# A minibinder for the R157 face of a DNA repair methyltransferase

An arginine stands out at this site, projecting from a target helix beside a glutamate and a patch of leucine and valine, with a serine-rich loop nearby. The target is methylated-DNA--[protein]-cysteine S-methyltransferase from Microbacterium, and the binder is a helical protein of 76 residues. All structures and binding effects here are model predictions, and experiments might show otherwise.

Target sequence: MTTPPFDIPEYLAVVSSPIGRLELTSEGHTVTSVTVEDDGALPHDDLPRRSNDVLDEAAAQLCEYFDGARRDFSVPVSANGTAFQRAVWDGLSLVPYGSVISYAELGSNAVGTRSGRAVGRAVAANPLLLLIPSHRVVSASGKVTGFAGSQGVKIKRWLLEHELVAA

Starting binder: MTQEEFRERYRARVRGLQGKVPLTPEYLAEIAAEVAEGSGLSLEMLLAQAAKVLKEAGFTKKEMLAVFREMERRAQ

The two are predicted to dock like this:
Amino acid sequence: MTTPPFDIPEYLAVVSSPIGRLELTSEGHTVTSVTVEDDGALPHDDLPRRSNDVLDEAAAQLCEYFDGARRDFSVPVSANGTAFQRAVWDGLSLVPYGSVISYAELGSNAVGTRSGRAVGRAVAANPLLLLIPSHRVVSASGKVTGFAGSQGVKIKRWLLEHELVAA
Amino acid sequence: MTQEEFRERYRARVRGLQGKVPLTPEYLAEIAAEVAEGSGLSLEMLLAQAAKVLKEAGFTKKEMLAVFREMERRAQ
């Protein structure tokens, strides 16, 4: 894993959830990342937590989402990435709660390409779990893709099923 | 087979049996597996398409989750 130069967030909060602990980061005014624990670990477990208003609101909205009371998130977010990545993430944000699209459909809709490999890499680079709903894009055929290993596949399926039964 | 073709065939099977025989989660998952046989569709796509049919048919969230568990179990 390569850590970027700004891996010490100014604001940091941790939220419990059915899919594990979630780490939220902020630069002051927007949520900049949402990360689920992997094998019990979060990226900044060794840092003191320091929340702010936007992280408090994001945590509340995430709790509502998992309780089944919220379908859409309204907290301001900032997703750093290439222009291609941001276009793909914008396209993901348009997929409604309880709906799915294929990687080819996302690519066609968001960036005008049916290249599944490049779109898949952009989806996997999503810095804002749940707030950018990458669990709503699925492979039409073949094996499940998503987070590396079986943990990521289970999390994606949990989120998908959570929404599928509500919608 | 496409996800839409799976959905339409699954819908037809469910509608044809509803009100005539008990549609347990195990049986609904079995029907999905029969319709999907040889299709190559991913489990997630099958779950998403089956969910649309089951909701239309009036199954509850609890019943749908039970069907999902059976579909996942059969895919192992």
């Amino acid at each position: 894993m390569t850590t970027p130069p700004f891996d010490i967030p100014e604001y940091l909060a941790v939220v419990s959830s059915p899919i594990g602990r979630l780490e939220l980061t902020s630069e002051g005014h927007t949520v900049t990342s949402v990360t689920v624990e992997d094998d019990g670990a979060l990226p900044h477990d060794d840092l003191p937590r320091r929340s702010n208003d936007v992280l408090d609101e994001a945590a509340a909205q995430l709790c509502e989402y998992f309780d089944g009371a919220r379908r859409d998130f309204s907290v301001p977010v900032s997703a750093n990435g290439t222009a291609f990545q941001r276009a793909v993430w914008d396209g993901l944000s348009l997929v409604p709660y309880g709906s799915v699209i294929s990687y080819a459909e996302l690519g066609s809709n968001a960036v005008g390409t049916r290249s599944g490999r490049a779109v898949g890499r952009a989806v996997a680079a999503n810095p804002l779990l749940l707030l950018i709903p990458s669990h709503r894009v699925v492979s039409a055929s073949g094996k499940v893709t998503g987070f590396a290993g079986s943990q990521g596949v289970k999390i994606k399926r949990w989120l998908l099923e959570h929404e599928l039964v509500a919608a | 087979m496409t996800q839409e073709e799976f959905r339409e065939r699954y819908r037809a099977r469910v509608r044809g049996l509803q009100g005539k025989v008990p549609l347990t989660p195990e049986y609904l998952a079995e029907i999905a597996a029969e319709v999907a046989e040889g299709s190559g569709l991913s489990l997630e796509m099958l779950l998403a398409q089956a969910a649309k049919v089951l909701k239309e048919a009036g199954f509850t969230k609890k019943e749908m989750l039970a069907v999902f568990r059976e579909m996942e179990r059969r895919a192992q």

Initially, binder G40 and S42 hydrogen-bond to the backbone of the target's S139–G142 loop. Binder helices 3 and 4 cover target L164 and V165, while binder E44 and R69 form salt bridges with R157 and E161, respectively. Substitutions are always in the binder, and the residues they contact are the target's.

## The periphery and the loop

We begin with G to A at position 16, E to R at 37 and A to L at 75, where nothing makes steady target contact. This variant is predicted to bind more avidly than the start, and all three substitutions carry forward. The new side chains make no steady contact either, but binder E72 trades its proximity to E161 for a salt bridge with R157. That may help, although binder R69 also approaches R157's like charge.

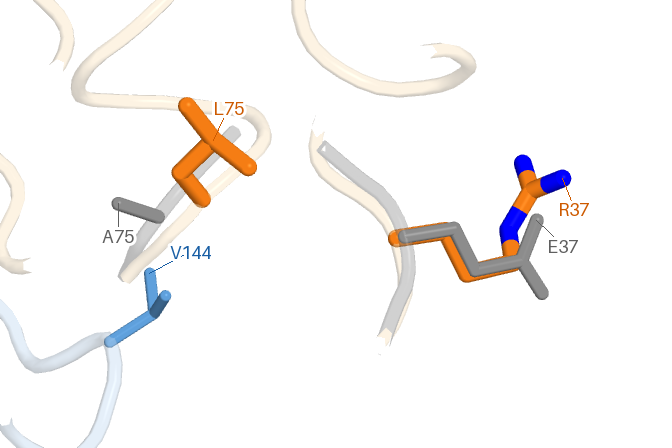
A to L at 75 and E to R at 37 near target V144, with the old binder overlaid on the new pose; old side chains are gray, new ones orange and target residues blue. Each close-up shows one of several predicted models, with close polar atoms joined by dashes; the text counts only contacts that most of the models share.

Next come L to Y at position 41, S to A at 42 and K to Y at 55. L41 grazes A140 and S141, S42 hydrogen-bonds to the backbone of S139 and A140, and K55 to that of L164 and A166. Predicted binding drops sharply against the best design so far, and no reliable pose emerges. Removing the hydroxyl and the amine plausibly loosens both ends of the interface.

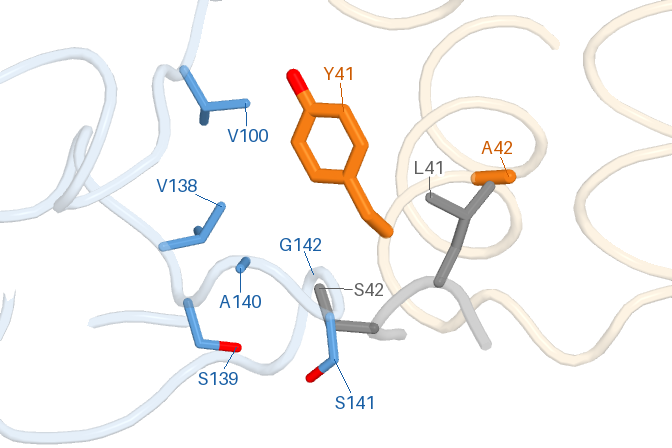
L to Y at 41 and S to A at 42, with target V100 and V138–G142.

S to A at position 42 now accompanies K to E at 55 and L to Y at 75, changing the same backbone-binding pair and a leucine without steady contact. The result is a weaker predicted binder. The pose shifts, with A42 only brushing the loop, E55 brushing A167 and Y75 brushing A140. The lost hydrogen bonds probably helped hold the binder in register.

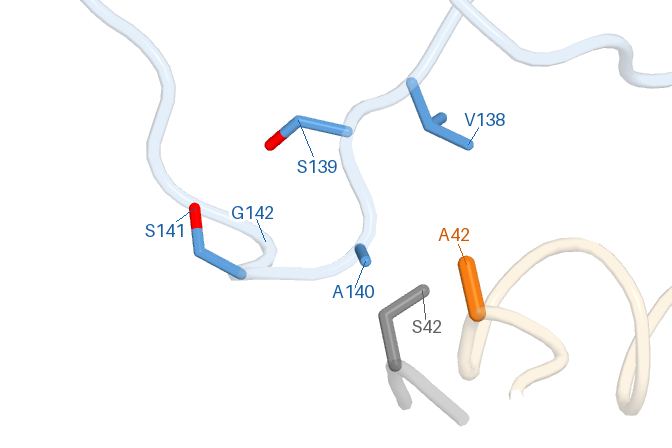
S to A at 42, with target V138–G142.

M to V at position 45 and E to L at 72 replace a contact with V100 and the bridge to R157. The variant is expected to bind far less avidly, and its placement is uncertain. Valine lacks methionine's reach and leucine cannot pair with arginine, so either could be responsible.

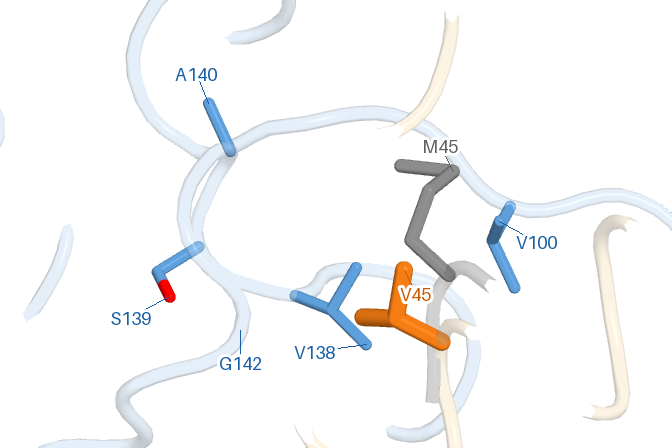
M to V at 45, with target V100, V138, A140 and G142.

## The rim and the face of helix 3

Q to R at position 3 changes a residue that grazes E105, and K to R at 61 one that rests on V165. Together they improve predicted binding, and both are kept. R3 forms a salt bridge with E105, R61 stays on V165, and binder M45 gains A140. The new charge pair is the likeliest explanation, though it is not tested alone.

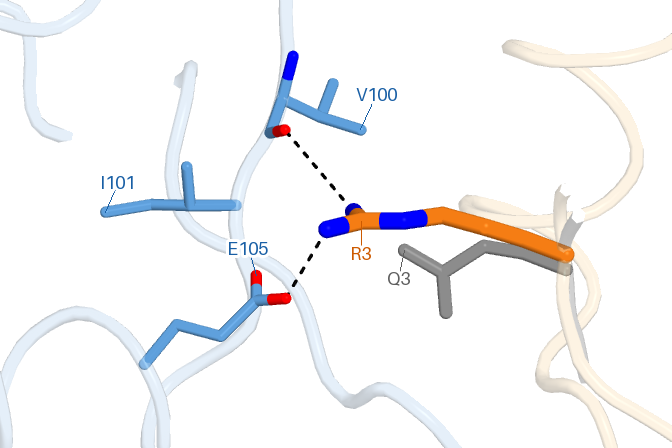
Q to R at 3, with target V100, I101 and E105.

With E to K at position 44 and L to F at 47, we alter residues lying against V138 and L160, and against R157, respectively. This is a much weaker predicted hit than the best design so far, with no dependable pose. Lysine may be repelled by R157, and the phenyl ring may crowd it.

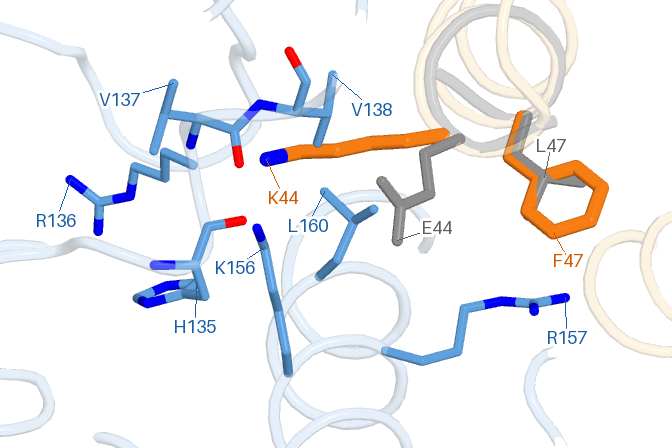
E to K at 44 and L to F at 47, overlaid on the earlier pose, with target V138, K156, R157 and L160.

The next variant has G to D at position 40, M to Y at 45 and L to K at 47. G40 pairs its backbone with G142, M45 touches V100 and A140, and L47 lies on R157. The variant is expected to bind far less avidly and cannot be placed with confidence. A positive charge beside R157 is again suspect, as is the added bulk at 40 and 45.

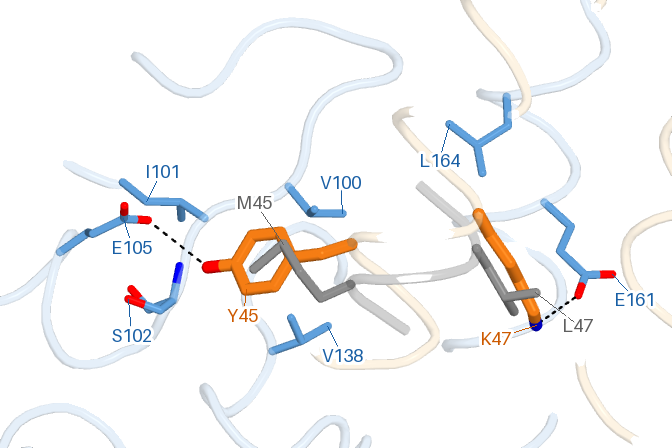
M to Y at 45 and L to K at 47, with target V100, V138, E161 and L164.

A to V at position 51 enlarges a residue sitting on L164, while L to F at 75 replaces one skimming V144. Predicted binding falls steeply. V51 still meets L164, but F75 has no steady partner, and binder M64 and L65 lose V165. The branched valine may wedge the helices away from the target.

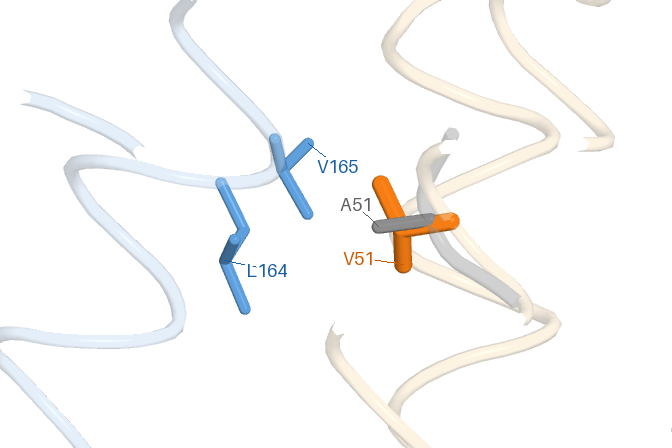
A to V at 51, with target L164 and V165.

## The hydrophobic patch and its neighbours

L to V at position 47, L to I at 65 and L to I at 75 replace leucines that lie on R157, lie on V165 and skim V144, respectively. The computed result is a much weaker binder. V47 merely grazes L164, I65 only brushes V165, I75 makes no steady contact, and binder F68 loses L164. Side chains that branch close to the backbone seem to fill this surface less well.

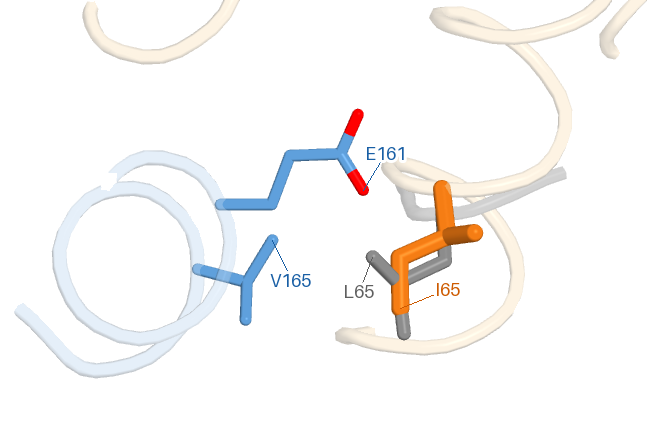
L to I at 65, with target E161 and V165.

Then come L to I at position 41, E to M at 44 and L to K at 75. L41 grazes the loop, E44 covers V138 and L160, and L75 skims V144. The variant is predicted to bind far less avidly. M44 reaches further, adding V144, K156 and R157, yet G40 loses its bond to G142 and K75 finds no partner. Extra packing apparently cannot offset a loosened loop and a missing negative charge.

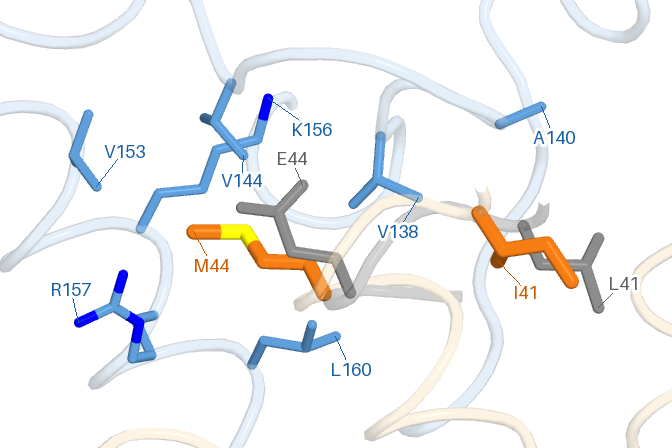
E to M at 44 and L to I at 41, with target V138, A140, V144, R157 and L160.

S to V at position 42 and M to H at 45 change the serine bonded to S139 and A140 and the methionine on V100 and A140. They greatly reduce predicted binding. V42 lies along the loop and H45 meets V100, I101 and V138, but the hydrogen bonds from 42 and G40 disappear. The loop seems to need polar pairing more than coverage.

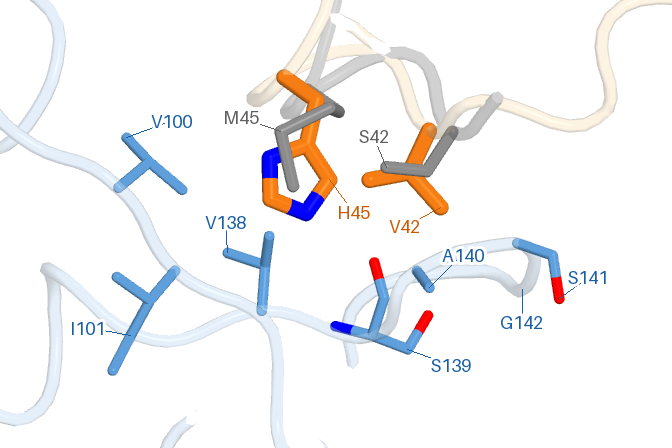
S to V at 42 and M to H at 45, with target V100, I101 and V138–G142.

L to I at position 43, which contacts F147, is paired with M to F at 45, on V100 and A140. This gives a weaker predicted hit. F45 spreads across V100–S102, V138 and A140, while I43 only grazes R157 and binder A48 loses V100. The rigid ring may gain its contacts at its neighbours' expense.

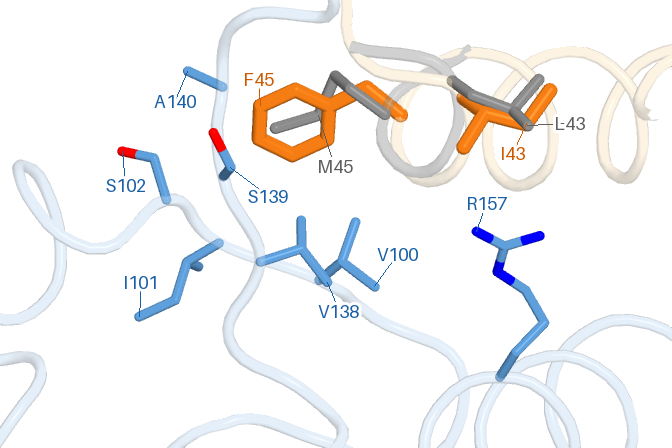
M to F at 45 and L to I at 43, with target V100–S102, V138–A140 and R157.

S to N at position 42, L to E at 43 and K to F at 55 change the loop-binding serine, the F147 contact and the lysine bonded to L164 and A166. Binding is expected to be far less avid, and no trustworthy pose results. Phenylalanine cannot donate lysine's hydrogen bonds, and asparagine may be too long to mimic serine.

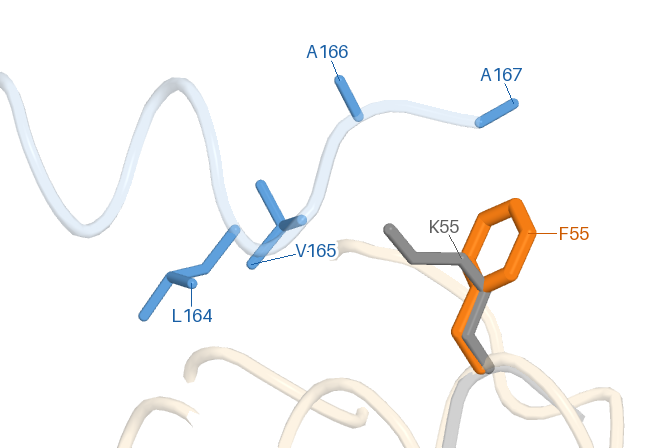
K to F at 55, overlaid on the earlier pose, with target L164–A167.

F to H at position 68 replaces the ring spanning E161, L164 and V165, and L to K at 75 the leucine skimming V144. Predicted binding drops heavily, leaving the pose unresolved. A smaller, polar ring probably covers this greasy patch poorly, although K75 may contribute.

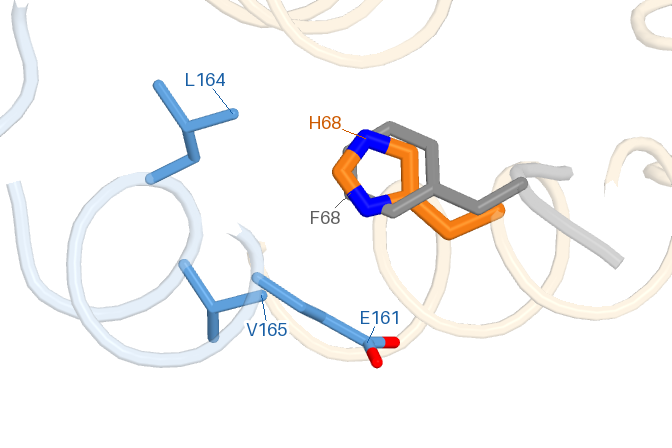
F to H at 68, with target E161, L164 and V165.

## The outer surface and the loop junction

A to V at position 33, Q to E at 49 and K to D at 62 all involve residues without steady target contact. The variant is a stronger predicted hit and becomes the best design so far. The new residues also stay clear of the target, and binder M45 loses V100, so the contacts do not explain the gain.

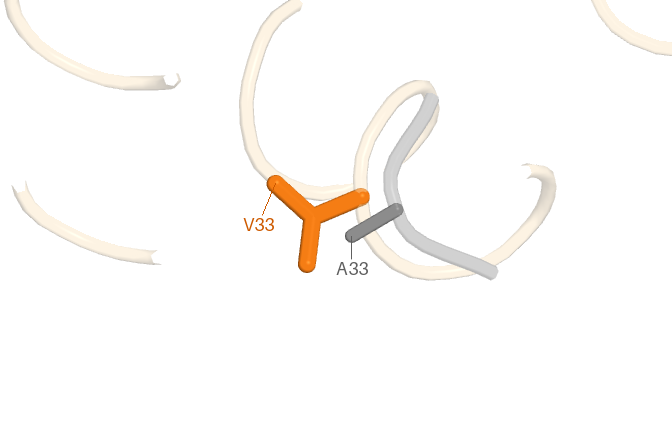
A to V at 33, with no target residue close enough to draw.

Next are L to F at position 41, L to N at 43 and E to Q at 44. L41 grazes the loop, L43 now rests on R157, and E44 bridges to R157 while covering V138 and L160. The variant is predicted to bind far less avidly, with no convincing pose. Removing both a charge partner and a nonpolar neighbour of the arginine could account for this.

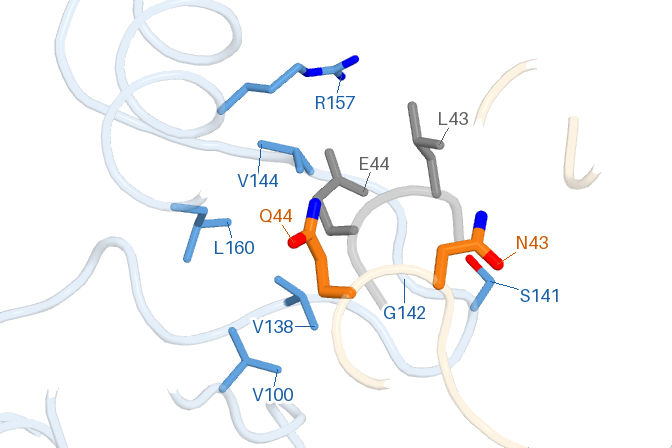
E to Q at 44 and L to N at 43, with target V138, V144, R157 and L160.

G to T at position 40 and L to I at 65 change the partners of G142 and V165. The pair reduces predicted binding. Both contacts survive and binder M45 gains S102, so the contacts offer no clear cause; threonine may strain a turn suited to glycine.

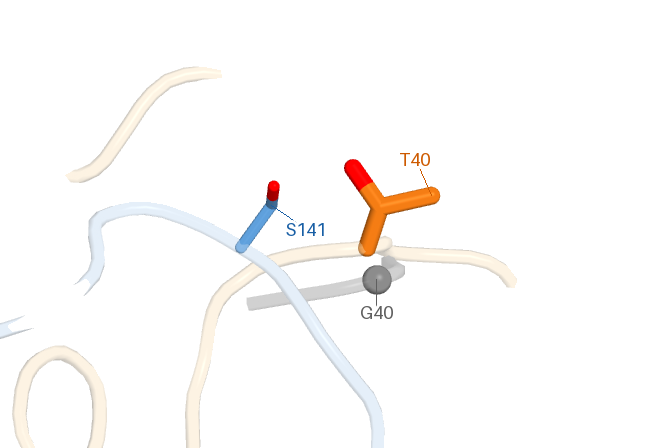
G to T at 40, with target S141.

## What this surface wants

The best design overall is the one completed by V33, E49 and D62, retaining A16, R37, L75, R3 and R61. Its modelled interface is confident, and it is predicted to bind far better than the start.

Final binder: MTREEFRERYRARVRALQGKVPLTPEYLAEIAVEVARGSGLSLEMLLAEAAKVLKEAGFTRDEMLAVFREMERRLQ

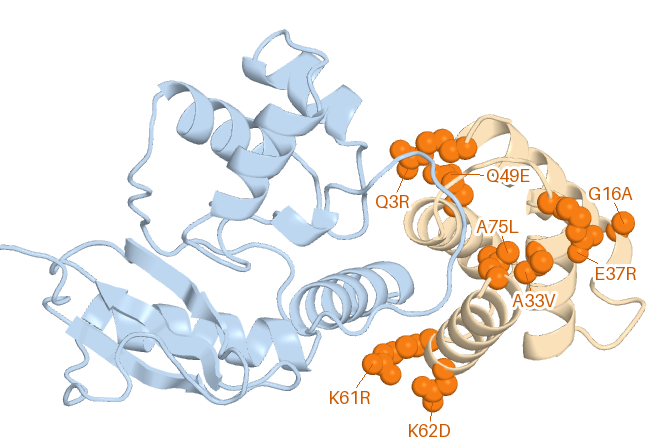
The final complex, with the target pale blue, the binder pale orange and side chains that differ from the start as orange spheres.

The predictions favor glycine at binder position 40 and serine at 42 to pair with the target's loop, and lysine at 55 for the backbone of L164 and A166. Around the target's L164 and V165 they favor small alanines at 48 and 51, with M64, L65 and F68 supplying hydrophobic cover. Flexible M45 and leucines at 43, 47 and 75 complete the packing. Charges should be complementary: binder E44 and E72 for R157, R69 for E161 and R3 for E105.

They disfavor lysine near R157, loss of the backbone-binding side chains, rings at 45 and branching close to the backbone at 47, 51 or 65. Because the substitutions came in groups, each of these preferences remains an inference.